User: The target is a ricin B lectin domain-containing protein from Burkholderiaceae, possibly just one domain of it. How does my starting minibinder sit on it?

Target: MAKIYYSADNSWLIGVTDRVQGNRLVLLPTSTDNLYTEWDFQPDGGITLHSDPTLAIDCGTVSAEQYLYLNTYKKNNASASQQWQFDPQSDDAQSGYIENVSNSQLVFDLQWRNVAKGTYIWTYTANASDAEIWSPVPVPQDSFKK

Starting binder: SEELVEAVERELEAIHAEVRVVRMAAKEARRAGDSERAAALDAQYAALSEESDSLLFEDYGALLDDPETRKRLLH

Backbone model:
């Protein structure tokens, strides 16, 4: 599982305010409860909420200017609107684009480049701005044992 | 003026179109293991990013004072 940081300012994450179908993805501070900000990058391209793996990031229609939202996870490449992959900015980069598998021109974008709590994440075409660069960082699963 | 905003939009779109081409070429170079070409394309990407920022914030930054123009240009 990973947290998805805004690469230009690592005090911000991609998350949701409620763990229900239809809830839109928003920018949230790193202090937000992990239940709302931890994601699993599935082998089939799905990005599921770690706290509820039946919910996946969905754009509805594979086109620009679509709000990203939680929808019922459609496994085994059943829907192109839920298929994503990480495209690093350079060799071995930890930051890069989160792009649609069926149309790599469409990426996660911070709407109107507005770095604030609650700003929507939507699809847009690549434009070389910071608003399209994210860092999926694995969350350590091991705890110190008593 | 509207004519100026439209001209800036066209210039930005030209830069963004080149960004999309360079980004795809860099992806292909990395898949092929061509590190030298990938590095050159990453440098082109950085230059296009700087060109876009200079256009928006240095050359035509006054246009961003209007909130609706700001959304339109930072779209």
């Amino acid at each position: 599982m990973a947290k998805i940081y805004y690469s230009a300012d690592n005090s911000w994450l991609i998350g949701v305010t409620d763990r229900v179908q239809g809830n839109r993805l928003v920018l949230l501070p790193t202090s937000t409860d992990n239940l709302y900000t931890e994601w699993d990058f599935q082998p089939d391209g799905g990005i599921t909420l770690h706290s509820d793996p039946t919910l996946a990031i969905d754009c509805g229609t594979v086109s620009a200017e679509q709000y990203l939202y939680l929808n019922t996870y459609k496994k085994n490449n059943a829907s192109a609107s839920q298929q994503w992959q990480f495209d690093p900015q350079s060799d071995d980069a930890q930051s890069g684009y989160i792009e649609n598998v069926s149309n790599s021109q469409l990426v996660f974008d911070l709407q109107w480049r507005n770095v604030a709590k609650g700003t929507y994440i939507w699809t847009y075409t690549a434009n070389a701005s910071d608003a399209e660069i994210w860092s999926p960082v694995p969350v350590p699963q091991d705890s110190f044992k008593k | 003026s509207e004519e100026l905003v439209e001209a800036v939009e066209r210039e930005l779109e030209a830069i963004h179109a080149e960004v999309r081409v360079v980004r795809m070429a860099a992806k292909e170079a990395r898949r092929a293991g061509d590190s030298e070409r990938a590095a050159a394309l990453d440098a082109q990407y950085a230059a296009l990013s700087e060109e876009s920022d200079s256009l928006l914030f240095e050359d035509y930054g006054a246009l961003l004072d209007d909130p609706e123009t700001r959304k339109r240009l930072l779209h």

Model: Structures and binding changes alike come from a computational model assessing predicted interfaces, so nothing here is measured.

The binder has three helices. On the first, Arg23 and Lys27 form salt bridges with the target's Asp87 and Glu99. On the second, Tyr45 hydrogen-bonds to the target's Tyr97. The third helix and terminal His75 reach the target's Trp112, Arg113 and Tyr124.

User: Would Arg30→Asn with Asp42→Tyr likely compromise the binder's hold?

Model: Yes, the predicted hold weakens. Both original residues rest against the target's Ser90, and Arg30 also meets its Asp91. The variant has no reliable pose, so its contacts are unknown. Losing a positive charge near that aspartate could hurt, as could the bulky tyrosine.

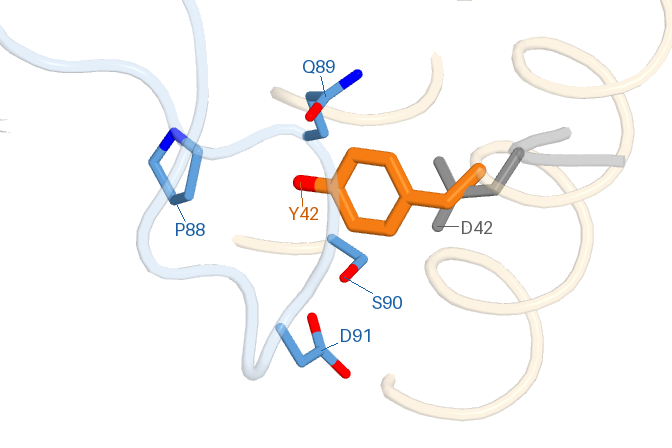
Asp42→Tyr near the target's Ser90 and Asp91, with the old side chain gray, the new one orange and target residues blue. Dashes in these pictures mark polar contacts in a single prediction; the text follows the consensus of the predictions, so the two can differ.

User: Should I expect Val8→Ile with Lys27→Arg to leave binding intact, or change it?

Model: Leave it about intact, by prediction. Position 8 makes no lasting target contact either way. Arg27 keeps the salt bridge to the target's Glu99 but loses Asp87, while the binder's Arg20 gains a backbone hydrogen bond to the target's Gln105. Keeping the charge may be enough here. The starting design remains the running best.

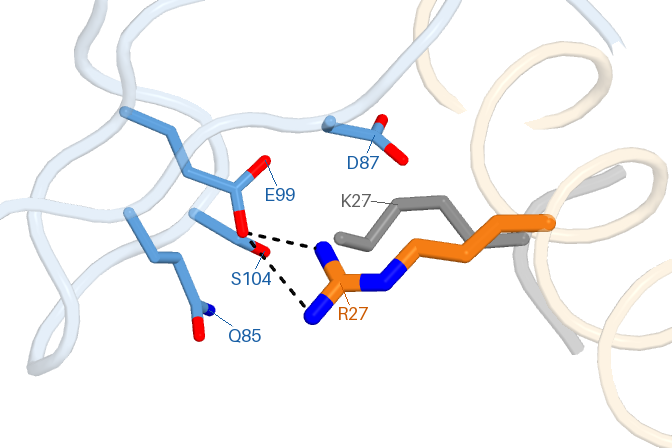
Lys27→Arg beside the target's Asp87 and Glu99.

User: In your opinion, does Val19→Met with His75→Gln push affinity up or down?

Model: Sharply down, in the model. Val19 sits against the target's Asn127 and Ala128, while His75 hydrogen-bonds to its Glu65 and Tyr124 and touches Trp122. No dependable pose emerges. Methionine may be too long, or glutamine a poor substitute for a ring among aromatics.

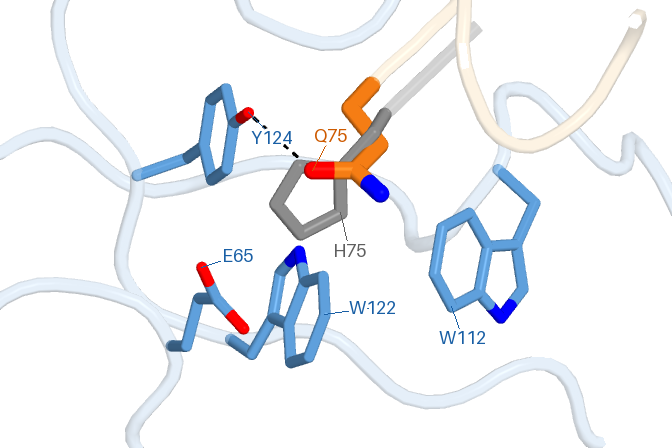
His75→Gln near the target's Glu65, Trp122 and Tyr124.

User: Briefly, what is the expected effect of Arg23→Tyr with Lys27→Tyr?

Model: It is expected to diminish binding greatly. Both positive charges facing the target's Asp87 and Glu99 disappear, and the model cannot place the binder with confidence. Tyrosine cannot form those salt bridges, which is the likely reason.

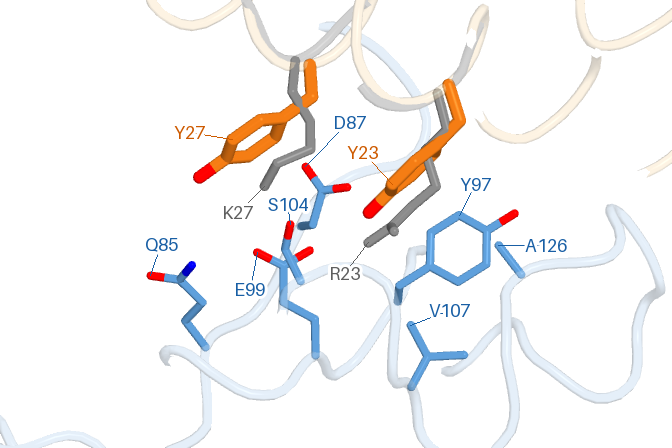
Arg23→Tyr and Lys27→Tyr laid onto the earlier design's pose, near the target's Asp87, Tyr97 and Glu99.

User: Is Glu51→Arg with Ser54→Thr an upgrade?

Model: Yes, a predicted upgrade. Neither second-helix position touches the target steadily, before or after. Elsewhere, the binder's Met24 gains contact with the target's Gln105, while the binder loses contacts from Asp42 to Ser90 and from His75 to Trp122. These shifts don't explain the gain. Both edits carry forward into the running best.

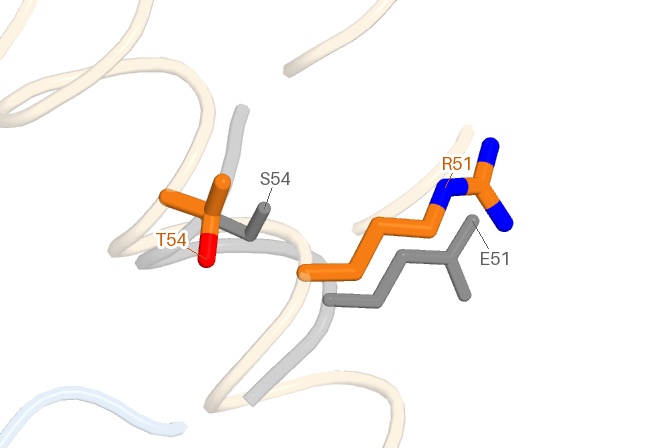
Glu51→Arg and Ser54→Thr, with no target residue close enough to draw.

User: Would Val19→Leu with Leu74→Tyr likely weaken the hold?

Model: Yes, it would probably loosen. Leu19 keeps the target's Ala128 but loses Asn127, and the binder's Ser49 loses its hydrogen bond to the Ala128 backbone. Tyr74 still lies against the target's Arg113 and adds a backbone hydrogen bond to it. The larger leucine may disturb the fit, though its effect isn't isolated.

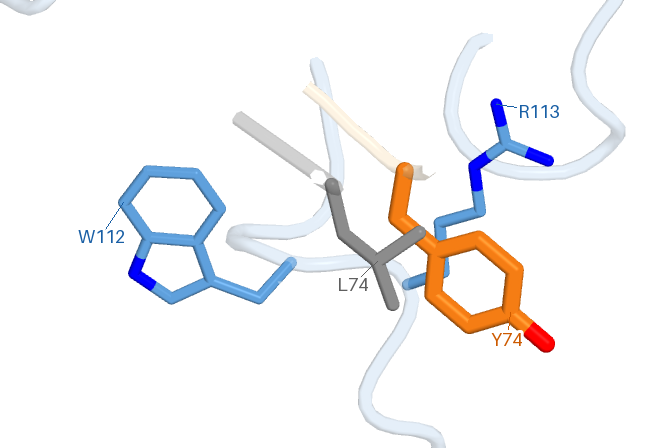
Leu74→Tyr beside the target's Trp112 and Arg113.

User: Should I expect Phe57→Leu, Leu64→Arg and His75→Gln together to change binding?

Model: Yes, much for the worse, according to the prediction, with no trustworthy pose. In the running best, Phe57 grazes the target's Arg113, Leu64 has no regular target contact, and His75 leans on the target's Tyr124. His75→Gln recurs in a large loss, which casts suspicion on it, though the other edits could disturb the binder's own packing.

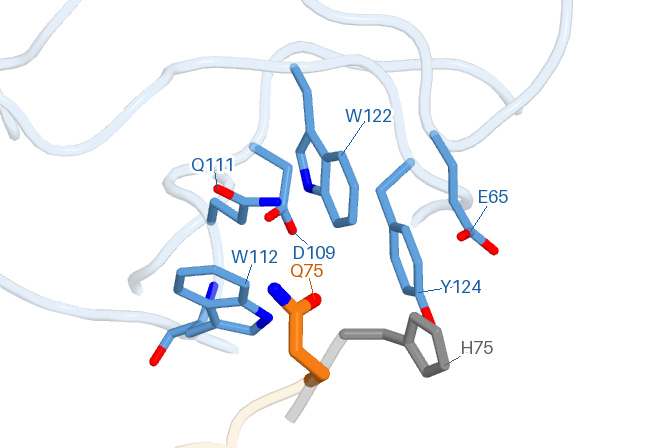
His75→Gln near the target's Trp112, Trp122 and Tyr124.

User: Which way do Arg20→Lys, Arg30→Lys and Leu74→Ala push affinity?

Model: Predicted affinity falls steeply. The original residues meet the target at Gln105, at Ser90 and Asp91, and at Arg113, respectively, and the variant finds no convincing pose. The charges survive, so the loss may reflect arginine's reach or leucine's nonpolar surface.

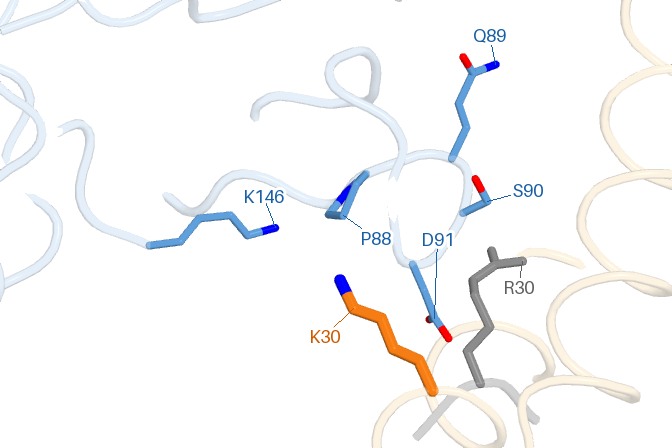
Arg30→Lys near the target's Ser90 and Asp91.

User: For my report, what is the expected effect of His16→Leu with Lys71→Trp?

Model: Much weaker expected binding. His16 lies against the target's Asn127 and Lys71 against its Trp112, but the variant's placement is uncertain. Leucine removes a polar group beside an amide, and tryptophan may be too bulky to replace a flexible lysine.

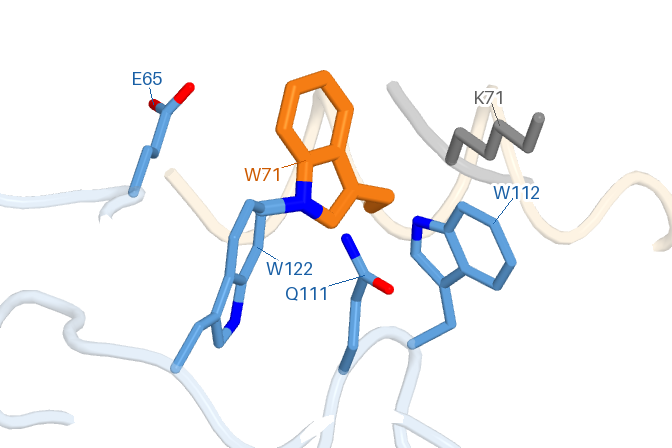
Lys71→Trp near the target's Trp112.

User: Is Arg30→His with Lys71→Val an upgrade?

Model: No, a predicted downgrade. Val71 still touches the target's Trp112, but His30 only brushes Ser90 and loses Asp91. The binder's Lys27 also packs less against the target's Asp87. A few contacts appear elsewhere, but apparently don't offset the shorter reach at position 30.

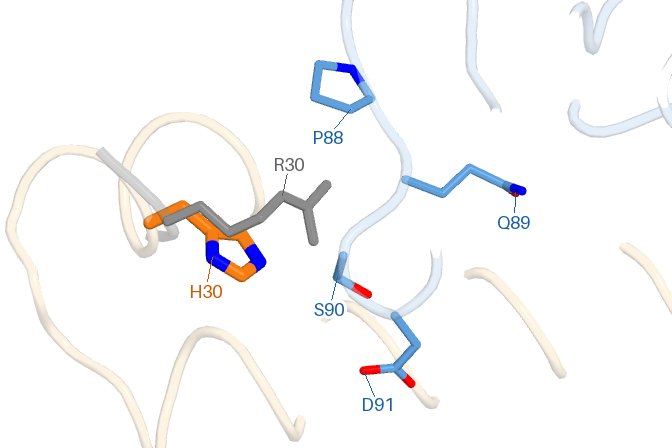
Arg30→His beside the target's Ser90 and Asp91.

User: Would Arg23→Lys with Lys27→Glu likely compromise the hold?

Model: Yes, severely, in the prediction. Lys23 preserves the salt bridges to the target's Asp87 and Glu99. Glu27 hydrogen-bonds to the target's Ser104, but places a negative charge beside those same acids. Turning attraction into repulsion is the likeliest cause.

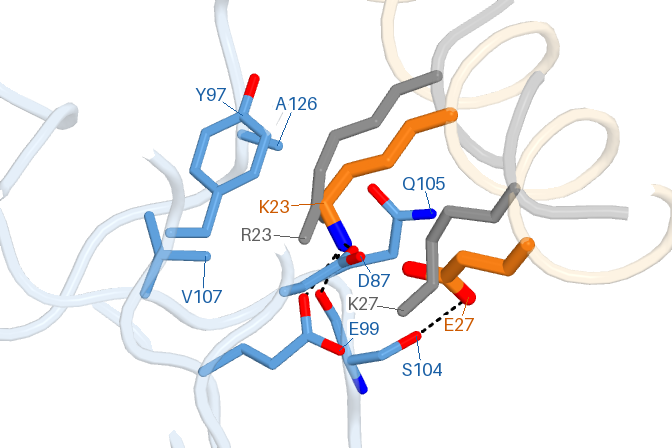
Arg23→Lys and Lys27→Glu near the target's Asp87, Glu99 and Ser104.

User: Should I expect His16→Leu, Lys27→Arg and Lys71→Tyr to leave binding intact?

Model: No, modelled binding gets far worse. The original residues meet the target's Asn127, its Asp87–Glu99 pair and Trp112, respectively, and the new pose is unresolved. Arg27 is tolerated in the variant with Ile8, so suspicion falls on Leu16 or an aromatic at 71, a pairing that again fares badly.

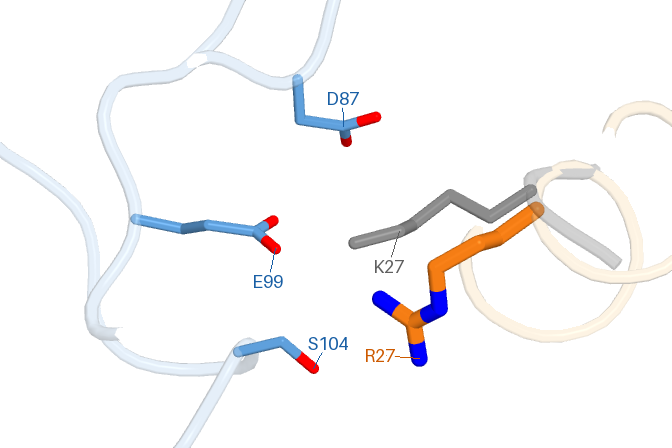
Lys27→Arg laid onto the earlier design's pose, near the target's Asp87 and Glu99.

User: Does Arg30→Asp with His75→Phe move affinity up or down?

Model: Far down, the model suggests, and no firm pose is found. Asp30 would bring a negative charge toward the target's Asp91. Phe75 keeps a ring for the target's Tyr124, but its side chain cannot hydrogen-bond. Either could be responsible.

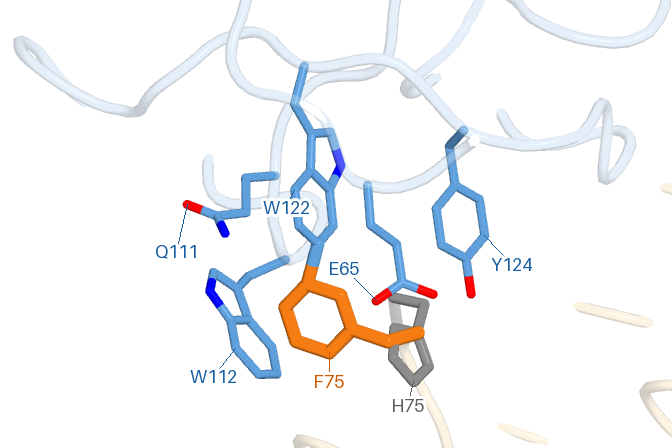
His75→Phe near the target's Trp122 and Tyr124.

User: In short, what should Ala14→Glu, Tyr45→His and Ala62→Asp do?

Model: They are expected to enhance binding greatly. His45 keeps tyrosine's hydrogen bond to the target's Tyr97 and its packing on Tyr97 and Ala128, so a smaller polar ring seems sufficient. Positions 14 and 62 have no steady target contact, before or after.

The binder's Arg23 and Asp42 gain contact with the target's Ala126 and Ser90, respectively, though Lys27 packs less on Asp87 and the binder's Asp53 nears the like-charged Asp130. The contacts don't explain so large a gain, and no single edit can be credited. All three join the running best.

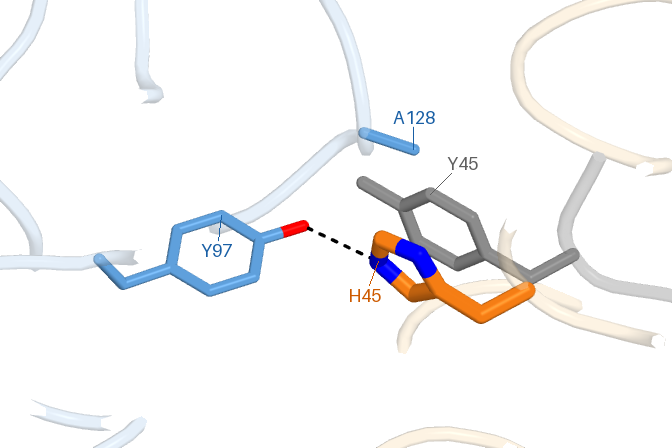
Tyr45→His beside the target's Tyr97 and Ala128.

User: Is Arg30→Ala with Leu74→Arg an upgrade?

Model: No, a large predicted downgrade. In the running best, Arg30 forms a salt bridge with the target's Asp91, which alanine cannot make. Arg74 loses leucine's contact with the target's Trp112 and sets a positive charge against its Arg113. Both changes plausibly hurt.

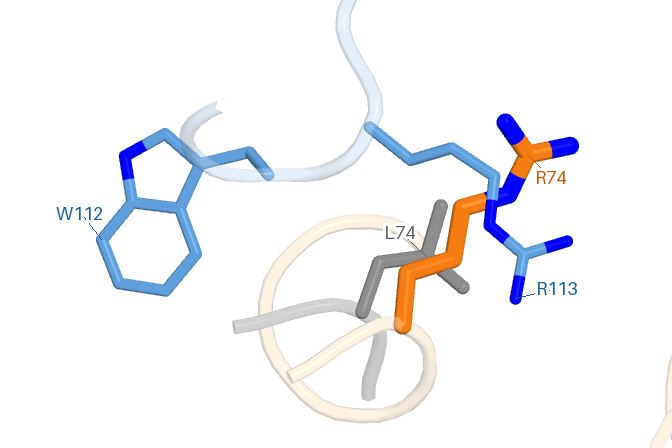
Leu74→Arg beside the target's Trp112 and Arg113.

User: Would Arg20→Phe, Met24→Gln and His45→Gln likely loosen the hold?

Model: Yes, the computed hold is weaker. Phe20 still touches the target's Gln105 but loses the backbone hydrogen bond, and Gln24 only skims Gln105, where methionine packs. Gln45 keeps the hydrogen bond to the target's Tyr97 but no longer packs against it, suggesting that a ring helps there.

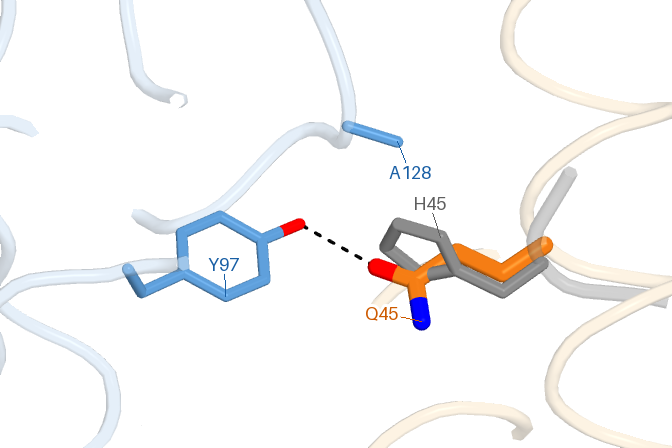
His45→Gln beside the target's Tyr97 and Ala128.

User: Should I expect Val19→Ala, Arg20→Gln and Lys27→Phe to change binding?

Model: Yes, a large change for the worse is predicted, without a credible pose. Phenylalanine cannot replace Lys27's salt bridges to the target's Asp87 and Glu99. The shorter residues at 19 and 20 may also give up contact with the target's Asn127, Ala128 and Gln105.

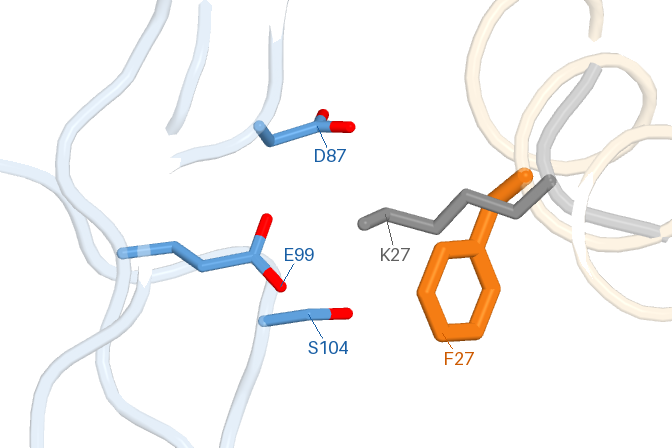
Lys27→Phe laid onto the earlier design's pose, near the target's Asp87 and Glu99.

User: What is your view of Arg70→Glu with His75→Tyr: affinity up or down?

Model: Down by a lot, as predicted. Arg70 hydrogen-bonds to the backbone of the target's Trp112 and Arg113, whereas Glu70 makes no lasting contact. Tyr75 still hydrogen-bonds to the target's Trp112 and Tyr124, but its packing shifts from Tyr124 to Trp112 and Arg113. The binder's Asp53 and Phe57 lose the target's Arg113, and its His45 loses Ala128, suggesting a wider loosening.

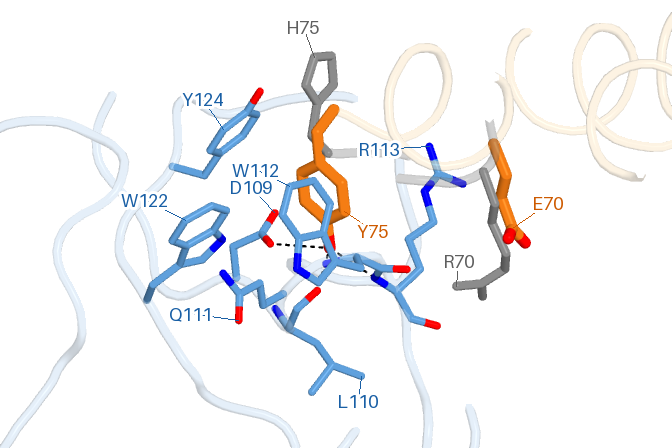
His75→Tyr and Arg70→Glu near the target's Trp112, Arg113 and Tyr124.

User: Which design is best overall?

Model: The one carrying Ala14→Glu, Tyr45→His, Glu51→Arg, Ser54→Thr and Ala62→Asp. It has a confidently modelled interface and is predicted to bind far better than the start.

Final binder: SEELVEAVERELEEIHAEVRVVRMAAKEARRAGDSERAAALDAQHAALSERSDTLLFEDYGDLLDDPETRKRLLH

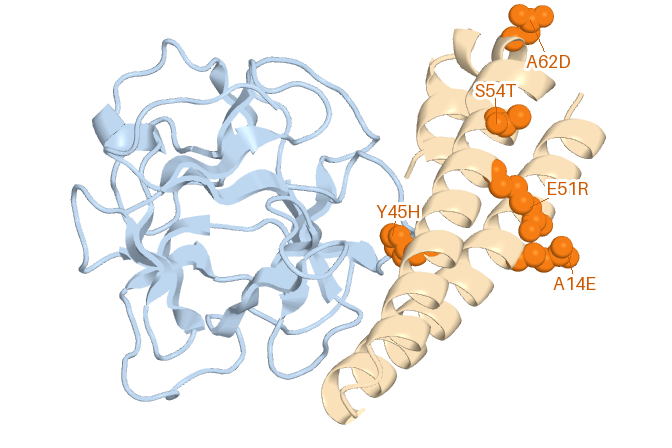
The final complex, with the target pale blue, the binder pale orange and side chains that differ from the start as orange spheres.

User: What does this target want from a binder?

Model: The predictions favor positive side chains at binder positions 23 and 27, facing the target's Asp87 and Glu99, and arginine at 30 for its Asp91. They favor a hydrogen-bonding ring at 45 against the target's Tyr97, compact Val19 and polar His16 by its Asn127, and Arg20 and Met24 at its Gln105.

Around the target's Trp112, Arg113 and Tyr124, they favor keeping the binder's Arg70 for backbone hydrogen bonds, Lys71 and Leu74 for packing, and His75 for both. Positions outside the interface also seem worth varying.

They disfavor acids at 27 or 30, aromatics at 23, 27 or 71, a positive charge at 74, and replacing His75. Every variant combines edits, so each of these preferences is an inference.